Student: The target is a probable 6-oxopurine nucleoside phosphorylase from Pseudomonadota: MLAIIGGSGLTQLSNLNITRRQVVRTPYGEPSGALTFGTIEGREVVFLARHGYGHTIPPHEVNYRANIWALHAENALDVVSIASVGGIRADLVPGTLALPDQIIDYTHGRDQTFSDQTYRSVTHIDFTYPYSDAMRKRLHRAAATAGVPLVDGGTYAATQGPRLETAAEINRLERDGADMVGMTGMPEAALARELGLSYAAVAVVVNYAAGRGASAAGVRLEEINAVSQAAMARVRKVLDSLLILDAD

The starting design is an 89-residue minibinder: MTKEEKFLFFRDLFYRVLVKVYKKEPNADEIFKKAQKVLNYEFENREEFLKYSDEEKLKFFKELGFDLSPFYDWFKEAYEKDLKNGGEF

Modelled complex:
Amino acid sequence: MLAIIGGSGLTQLSNLNITRRQVVRTPYGEPSGALTFGTIEGREVVFLARHGYGHTIPPHEVNYRANIWALHAENALDVVSIASVGGIRADLVPGTLALPDQIIDYTHGRDQTFSDQTYRSVTHIDFTYPYSDAMRKRLHRAAATAGVPLVDGGTYAATQGPRLETAAEINRLERDGADMVGMTGMPEAALARELGLSYAAVAVVVNYAAGRGASAAGVRLEEINAVSQAAMARVRKVLDSLLILDAD
Amino acid sequence: MTKEEKFLFFRDLFYRVLVKVYKKEPNADEIFKKAQKVLNYEFENREEFLKYSDEEKLKFFKELGFDLSPFYDWFKEAYEKDLKNGGEF
């Protein structure tokens, strides 16, 4: 079963025929919201709004462990994460959809693992390639079928938030090899890998990163909403195509 | 908000209250199981529930042991802002 984790600009799926809602408690606490089960094109899907419905949870307070654990416990083994990002690389302009293939983690103070002190075994995961190659290939095929451009690859820099980055921080991220910046890529990807989930992210470029392009004088937060809405329509086309291809 | 948006709003408000108020209770597992039954009943009877005013919906949950009213105004403001700022359909 496919799970979709919605980020900023995607807190509900309007084309989801809802069949049930599940309140889940986990050993790691409660997810961001009730899990919403339903169908798109006759395929079973579970949806979760990462920031909660109403967008009431900032990125550093999301319970990523509870979210990923709950999806795994409900047998959602394939996960597509939708994430808003700022573009650092020049071709990642507002409105662009991208499939990152690498992560640099700059977050701190987040609960990053299911391995804990309560007699759980210590687990060292291989994280050389943090996104599922199989899931990324499915998403590329779905985007091509839907006629939606999708940039292949790029390094996602995960920052703590909730404030946006300084221009100097963006310059550092660029020197480190980052192509885009968001606040929710970690520990979500690593937790998904710990549970053996097939996880990939669709990055939605909603602004130029601080000091870049039209953000040279500052990031215009009010313009992000319009860009995000238009891009989410294309994201929904990709997700519908993904589910139609799987139904075959 | 549309009627469908209001229906989802109350589900989401209810979940937020479960987490903010009830998750640390000694019997939280029983409370969350009860909450699941309330959500199932609400969904199965959604056509009737959609006819309720906001006050009637708050009363419904309160009579079942869940006082949502202290969080209603705050969550409504957040939810409407999210819908306006690029929430989805």

How does it sit?

Tutor: All structures and outcomes here come from computation rather than measurement. The binder's first two helices lie across a target strand and loop around Arg21, Val23, Arg25 and Glu30, with binder Tyr15, Phe32 and Phe43 supplying aromatic surfaces. Its fourth helix meets the target loop from Tyr53 to Thr56.

Student: What happens with K23R, F43H and Y79N together?

Tutor: They are predicted to be tolerated, and the starting design remains the parent. Binder Arg23 adds a salt bridge to target Glu30. His43 gives up target Arg21 but hydrogen-bonds to the Thr19 backbone, while Asn79 loses target Gln12 and Tyr53. Gains and losses may cancel.

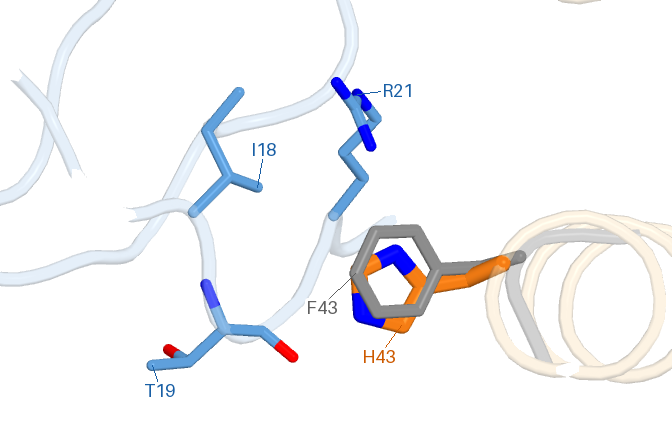
F43H beside target Ile18, Thr19 and Arg21, with the old side chain gray, the new one orange and the target's residues blue. Here and below, any dashes link polar atoms that lie close in one sampled model; only those that persist from model to model count as bonds in the text.

Student: And F32D?

Tutor: It is predicted to destabilize the complex severely. Binder Phe32 covers target Val23, Arg25 and Glu30, and with aspartate no reliable pose emerges. A small, charged group probably cannot replace that broad nonpolar face.

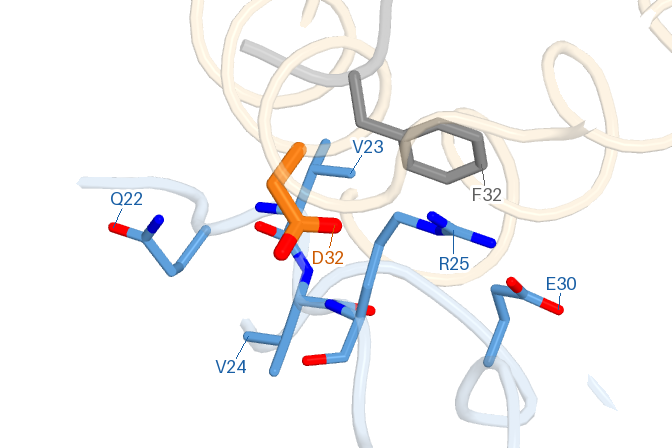
F32D laid onto the parent's pose, near target Val23, Arg25 and Glu30.

Student: What about R16E, on the first helix?

Tutor: This change is predicted to stabilize the complex, so the variant becomes the parent. Binder Arg16 rests against target Ile57, whereas Glu16 hydrogen-bonds to Thr56, whose hydroxyl suits a carboxylate. Binder Asp12 also gains a salt bridge to target Arg21, so the benefit may be partly indirect.

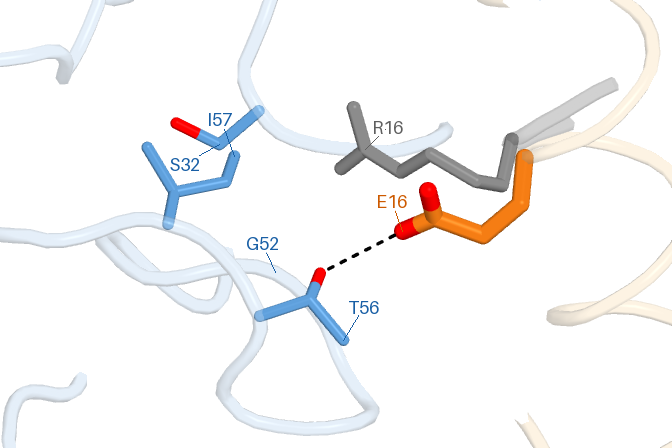
R16E near target Thr56 and Ile57.

Student: How do L8Q, L18A and Y79S fare?

Tutor: The set is predicted to be highly damaging and leaves no trustworthy pose. In the parent, binder Leu8 only grazes the target, Leu18 leans on target Val23, and Tyr79 meets target Gln12, Tyr53 and Gly54. Losing so much nonpolar surface could undermine the interface or the binder's fold, but no single change can be blamed.

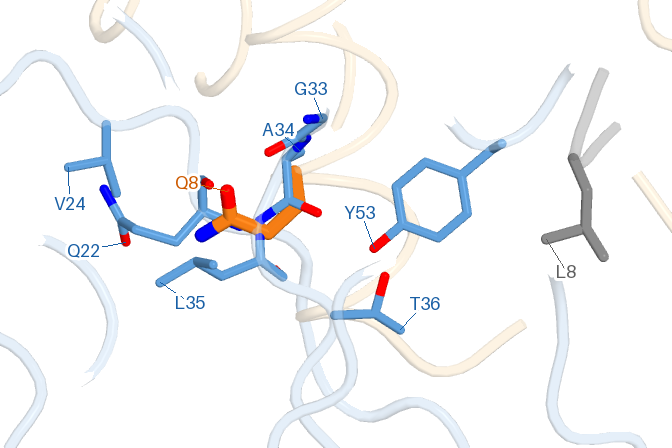
L8Q laid onto the parent's pose, with target Gln22, Ala34, Thr36 and Tyr53.

Student: Suppose we combine D12S, K23S and F75Y.

Tutor: That is predicted to be advantageous, and all three carry forward. Binder Ser12 replaces the salt bridge to target Arg21 with a hydrogen bond. Ser23 keeps its backbone bond to target Arg25 but leaves Glu30. Tyr75 still lies against target Gly54 and Thr56 and adds a hydrogen bond to the Gly54 backbone. Its hydroxyl is a plausible contributor, though the credit is shared.

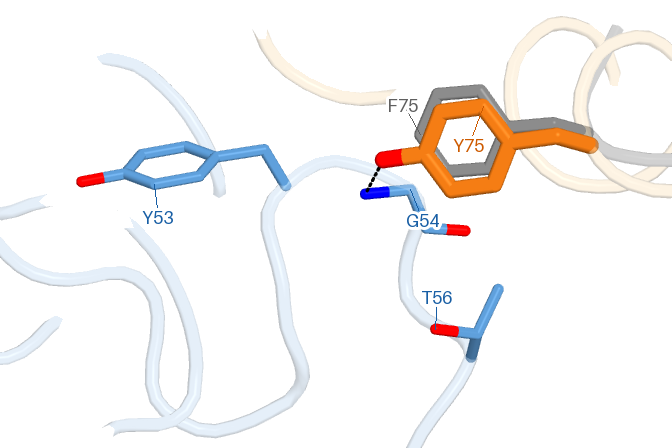
F75Y beside target Tyr53, Gly54 and Thr56.

Student: What does A78K do?

Tutor: It is predicted to destabilize the complex. Binder Ala78 hardly reaches the target, while Lys78 lies against target Thr56 and bonds to its backbone. However, binder Trp74 loses Thr56, and Ser12 loses target Arg21. The new contact may come at the expense of existing ones.

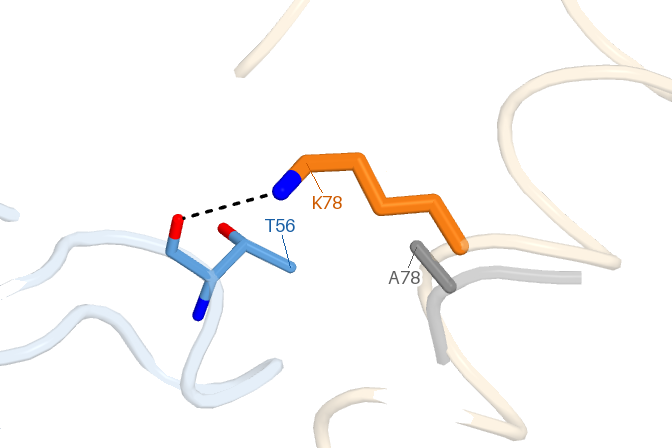
A78K at target Thr56, with the old binder laid onto the new pose.

Student: And D73E, A78K and E88I together?

Tutor: This variant is predicted to be damaging. Binder position 73 has no lasting target contact either way, and Lys78 meets target Thr56. Ile88, replacing a loosely placed glutamate, nestles against target Leu221 and Ile224 and makes a backbone bond to Ser8. But the binder shifts and its Tyr15 loses target Val23 and Ala34, which may outweigh those gains.

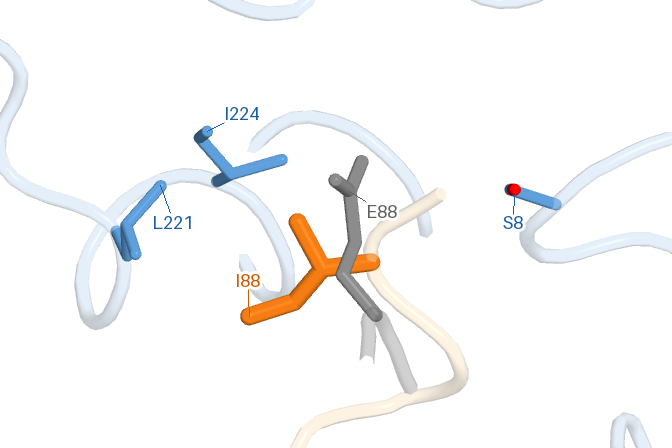
E88I among target Ser8, Leu221 and Ile224.

Student: What about R11A, E42Y and A78K?

Tutor: Together they are predicted to stabilize the complex, giving a new parent. Binder Arg11 holds a positive charge near target Arg21, whereas Ala11 simply fits against it. Tyr42, like the glutamate it replaces, makes no steady contact, and Lys78 touches target Thr56. Binder Phe43 also gains target Arg20 and Arg21, and Arg46 bonds to the target's Ile18 backbone. Since A78K alone is unfavorable, relieved repulsion is an attractive explanation, but R11A is not isolated.

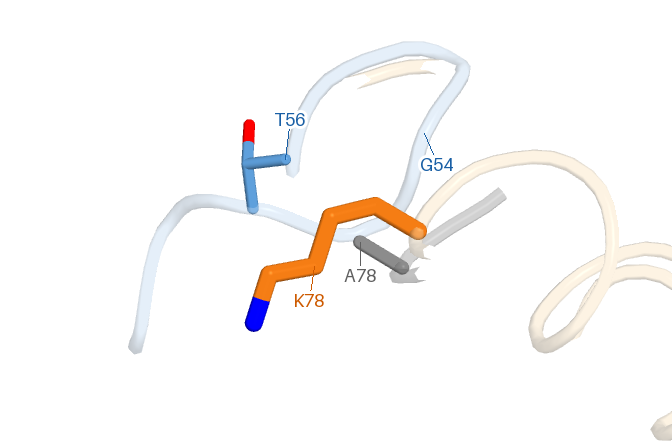
A78K beside target Gly54 and Thr56.

Student: How does Y15E turn out?

Tutor: The complex is predicted to be destabilized. Binder Tyr15 spreads over target Val23, Pro31, Gly33 and Ala34 and hydrogen-bonds to the Pro31 backbone. Glu15 keeps only Ala34, and its new salt bridge to target Arg21 apparently cannot repay the loss of the ring.

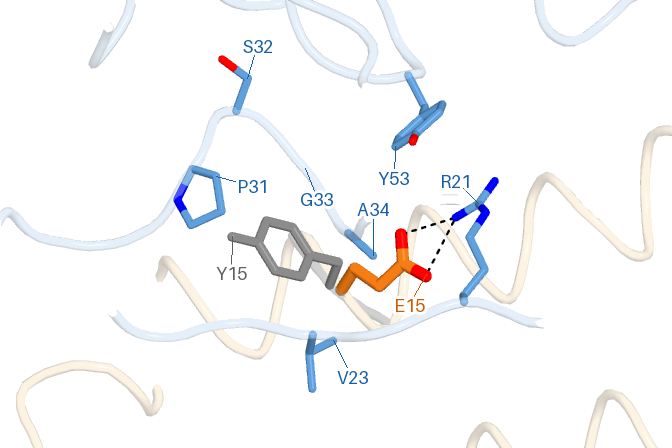
Y15E with target Arg21, Val23, Pro31, Gly33 and Ala34.

Student: And F43W with G86L and G87Q?

Tutor: They are predicted to be tolerated, and the parent stays. Binder Trp43 keeps target Arg20 and Arg21 and extends to Ile18. In the binder's tail, Leu86 settles against target Gly9, while Gln87 loses the backbone pairing that Gly87 makes with it. This looks like an even trade.

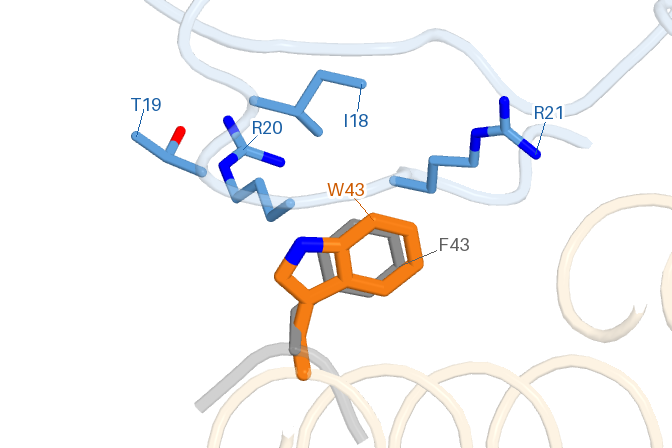
F43W along target Ile18, Thr19, Arg20 and Arg21.

Student: What does Y75W do?

Tutor: It is predicted to be neutral and is not kept. Binder Trp75 lies on target Tyr53 and Gly54, giving up Thr56 and the tyrosine's bond to the Gly54 backbone. The larger ring may compensate, suggesting that this bond is dispensable.

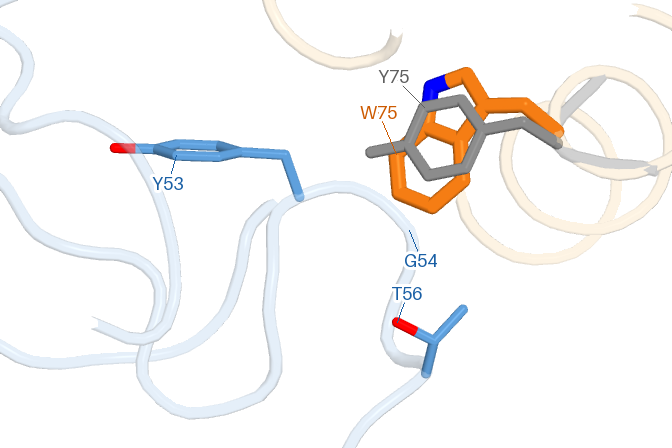
Y75W beside target Tyr53, Gly54 and Thr56.

Student: Consider A11Q, Y15I and K78S.

Tutor: These are predicted to destabilize the complex greatly. Binder Gln11 adds a hydrogen bond to target Arg21, and Ser78 swaps target Thr56 for a bond to the Gly54 backbone. Ile15 keeps target Val23, Gly33 and Ala34 but loses Pro31, while binder Phe43 comes off target Arg20 and Arg21. Losing the tyrosine probably contributes, as with Y15E, though the other changes may too.

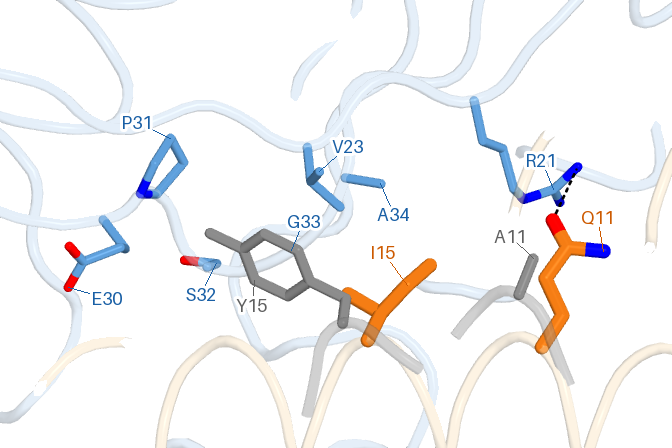
Y15I and A11Q near target Arg21, Val23, Pro31, Gly33 and Ala34.

Student: What about S12D, K78A and E88G?

Tutor: The combination is predicted to be tolerated, without replacing the parent. Binder Asp12 regains the salt bridge to target Arg21 and contact with Tyr53. Ala78 largely withdraws from target Thr56, and Gly88 makes a backbone bond to target His55. Neither Ser12 nor Lys78 seems essential.

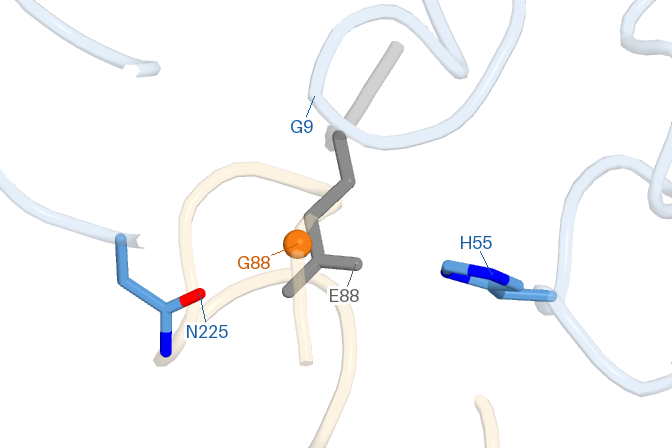
E88G near target Gly9, His55 and Asn225.

Student: And A11W, F43W and Y79N?

Tutor: They are predicted to be very damaging. Binder Trp11 touches target Ile18 and Arg21, while Trp43 leaves Arg20 and Arg21 for Ile18 and the Thr19 backbone. Asn79 loses target Tyr53, and the binder shifts. F43W and Y79N each appear in tolerated variants, so I suspect Trp11, or crowding between the tryptophans.

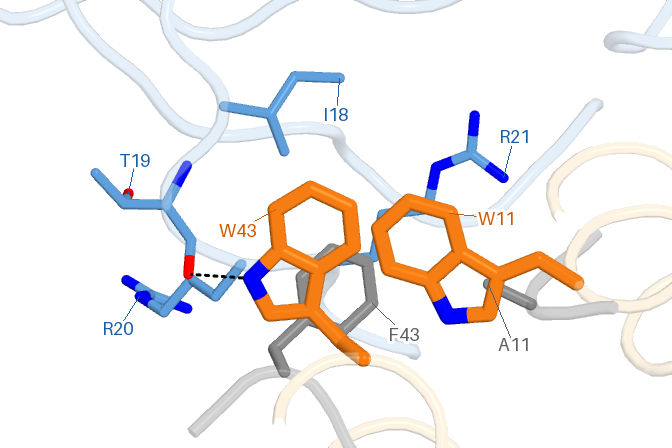
F43W and A11W along target Ile18, Thr19, Arg20 and Arg21.

Student: How do F32D, D82Q and N85T fare?

Tutor: A large destabilization is predicted. Binder Asp32 forms a salt bridge to target Arg25 and keeps Val23 but loses Glu30. Gln82 drops the aspartate's bond to target Ser8 and moves toward Thr56, while Thr85 lets go of target Asn225 and Gln229. The binder shifts too. F32D is already severe alone, so it may explain much of this.

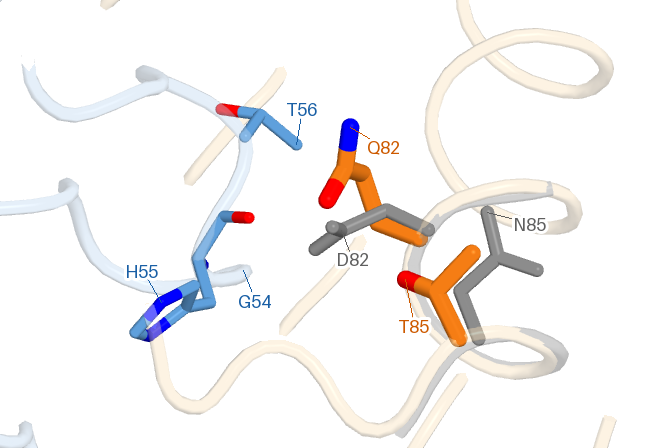
D82Q and N85T with target Gly54, His55 and Thr56, the old binder laid onto the new pose.

Student: What about F32Y?

Tutor: It is predicted to be tolerated, leaving the parent in place. Binder Tyr32 preserves the contacts with target Val23, Arg25 and Glu30 and adds a hydrogen bond to Glu30. The ring seems to be what counts, with the hydroxyl adding little.

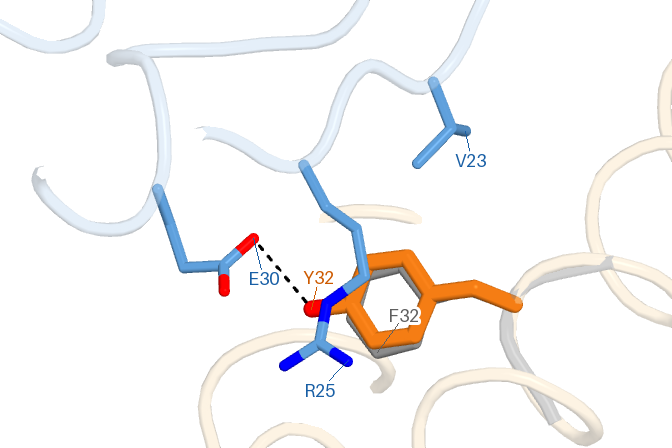
F32Y against target Val23, Arg25 and Glu30.

Student: And A11S, S12D and E88K?

Tutor: They are predicted to be neutral and are not adopted. Binder Ser11 hydrogen-bonds to target Arg21, and Asp12 forms a salt bridge with it. Lys88 reaches target Asn225 and makes a backbone bond to His55. Binder Phe43 loses target Arg20 and Arg46 loses Ile18, perhaps offsetting the gains.

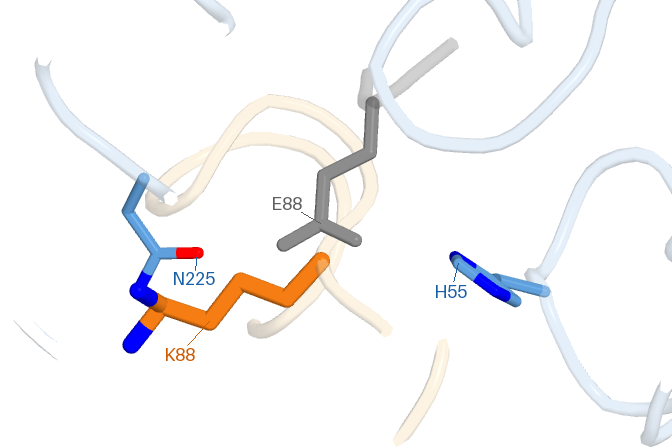
E88K near target His55 and Asn225, with the old binder laid onto the new pose.

Student: Which design comes out best overall?

Tutor: The one carrying R11A, D12S, R16E, K23S, E42Y, F75Y and A78K. It has a confidently modelled interface and is predicted to form a much more stable complex than the starting design.

Its sequence is: MTKEEKFLFFASLFYEVLVKVYSKEPNADEIFKKAQKVLNYYFENREEFLKYSDEEKLKFFKELGFDLSPFYDWYKEKYEKDLKNGGEF

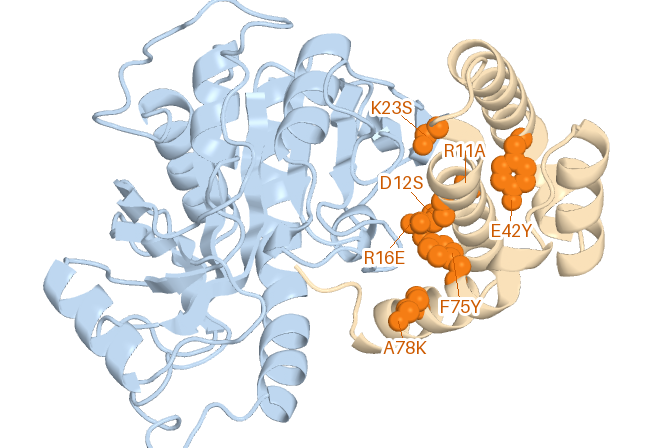
The whole final complex, with the target pale blue, the binder pale orange and the side chains that differ from the start as orange spheres.

Student: So what does this target want from a binder?

Tutor: The predictions favor aromatic rings on the patch around target Val23: tyrosine at binder position 15, and phenylalanine or tyrosine at 32. Near target Arg21, they favor a small, uncharged residue at 11, serine or aspartate at 12, and a ring at 43. For the target's Tyr53 to Thr56 loop, they favor glutamate at 16 and tyrosine or tryptophan at 75.

Other modelled contacts are never varied, so their worth is less certain. Binder Asp29 pairs with target Arg25, Gln36 bonds to the Arg21 and Val23 backbone, and Phe89 sits among target Ile82, Val204, Met232 and Val235.

The predictions argue against acids in place of the rings at 15 and 32, even when a salt bridge forms, and against adding Lys78 by itself. More tentatively, they disfavor positive charge or bulk at 11, and stripping nonpolar surface from 8, 18 and 79 together.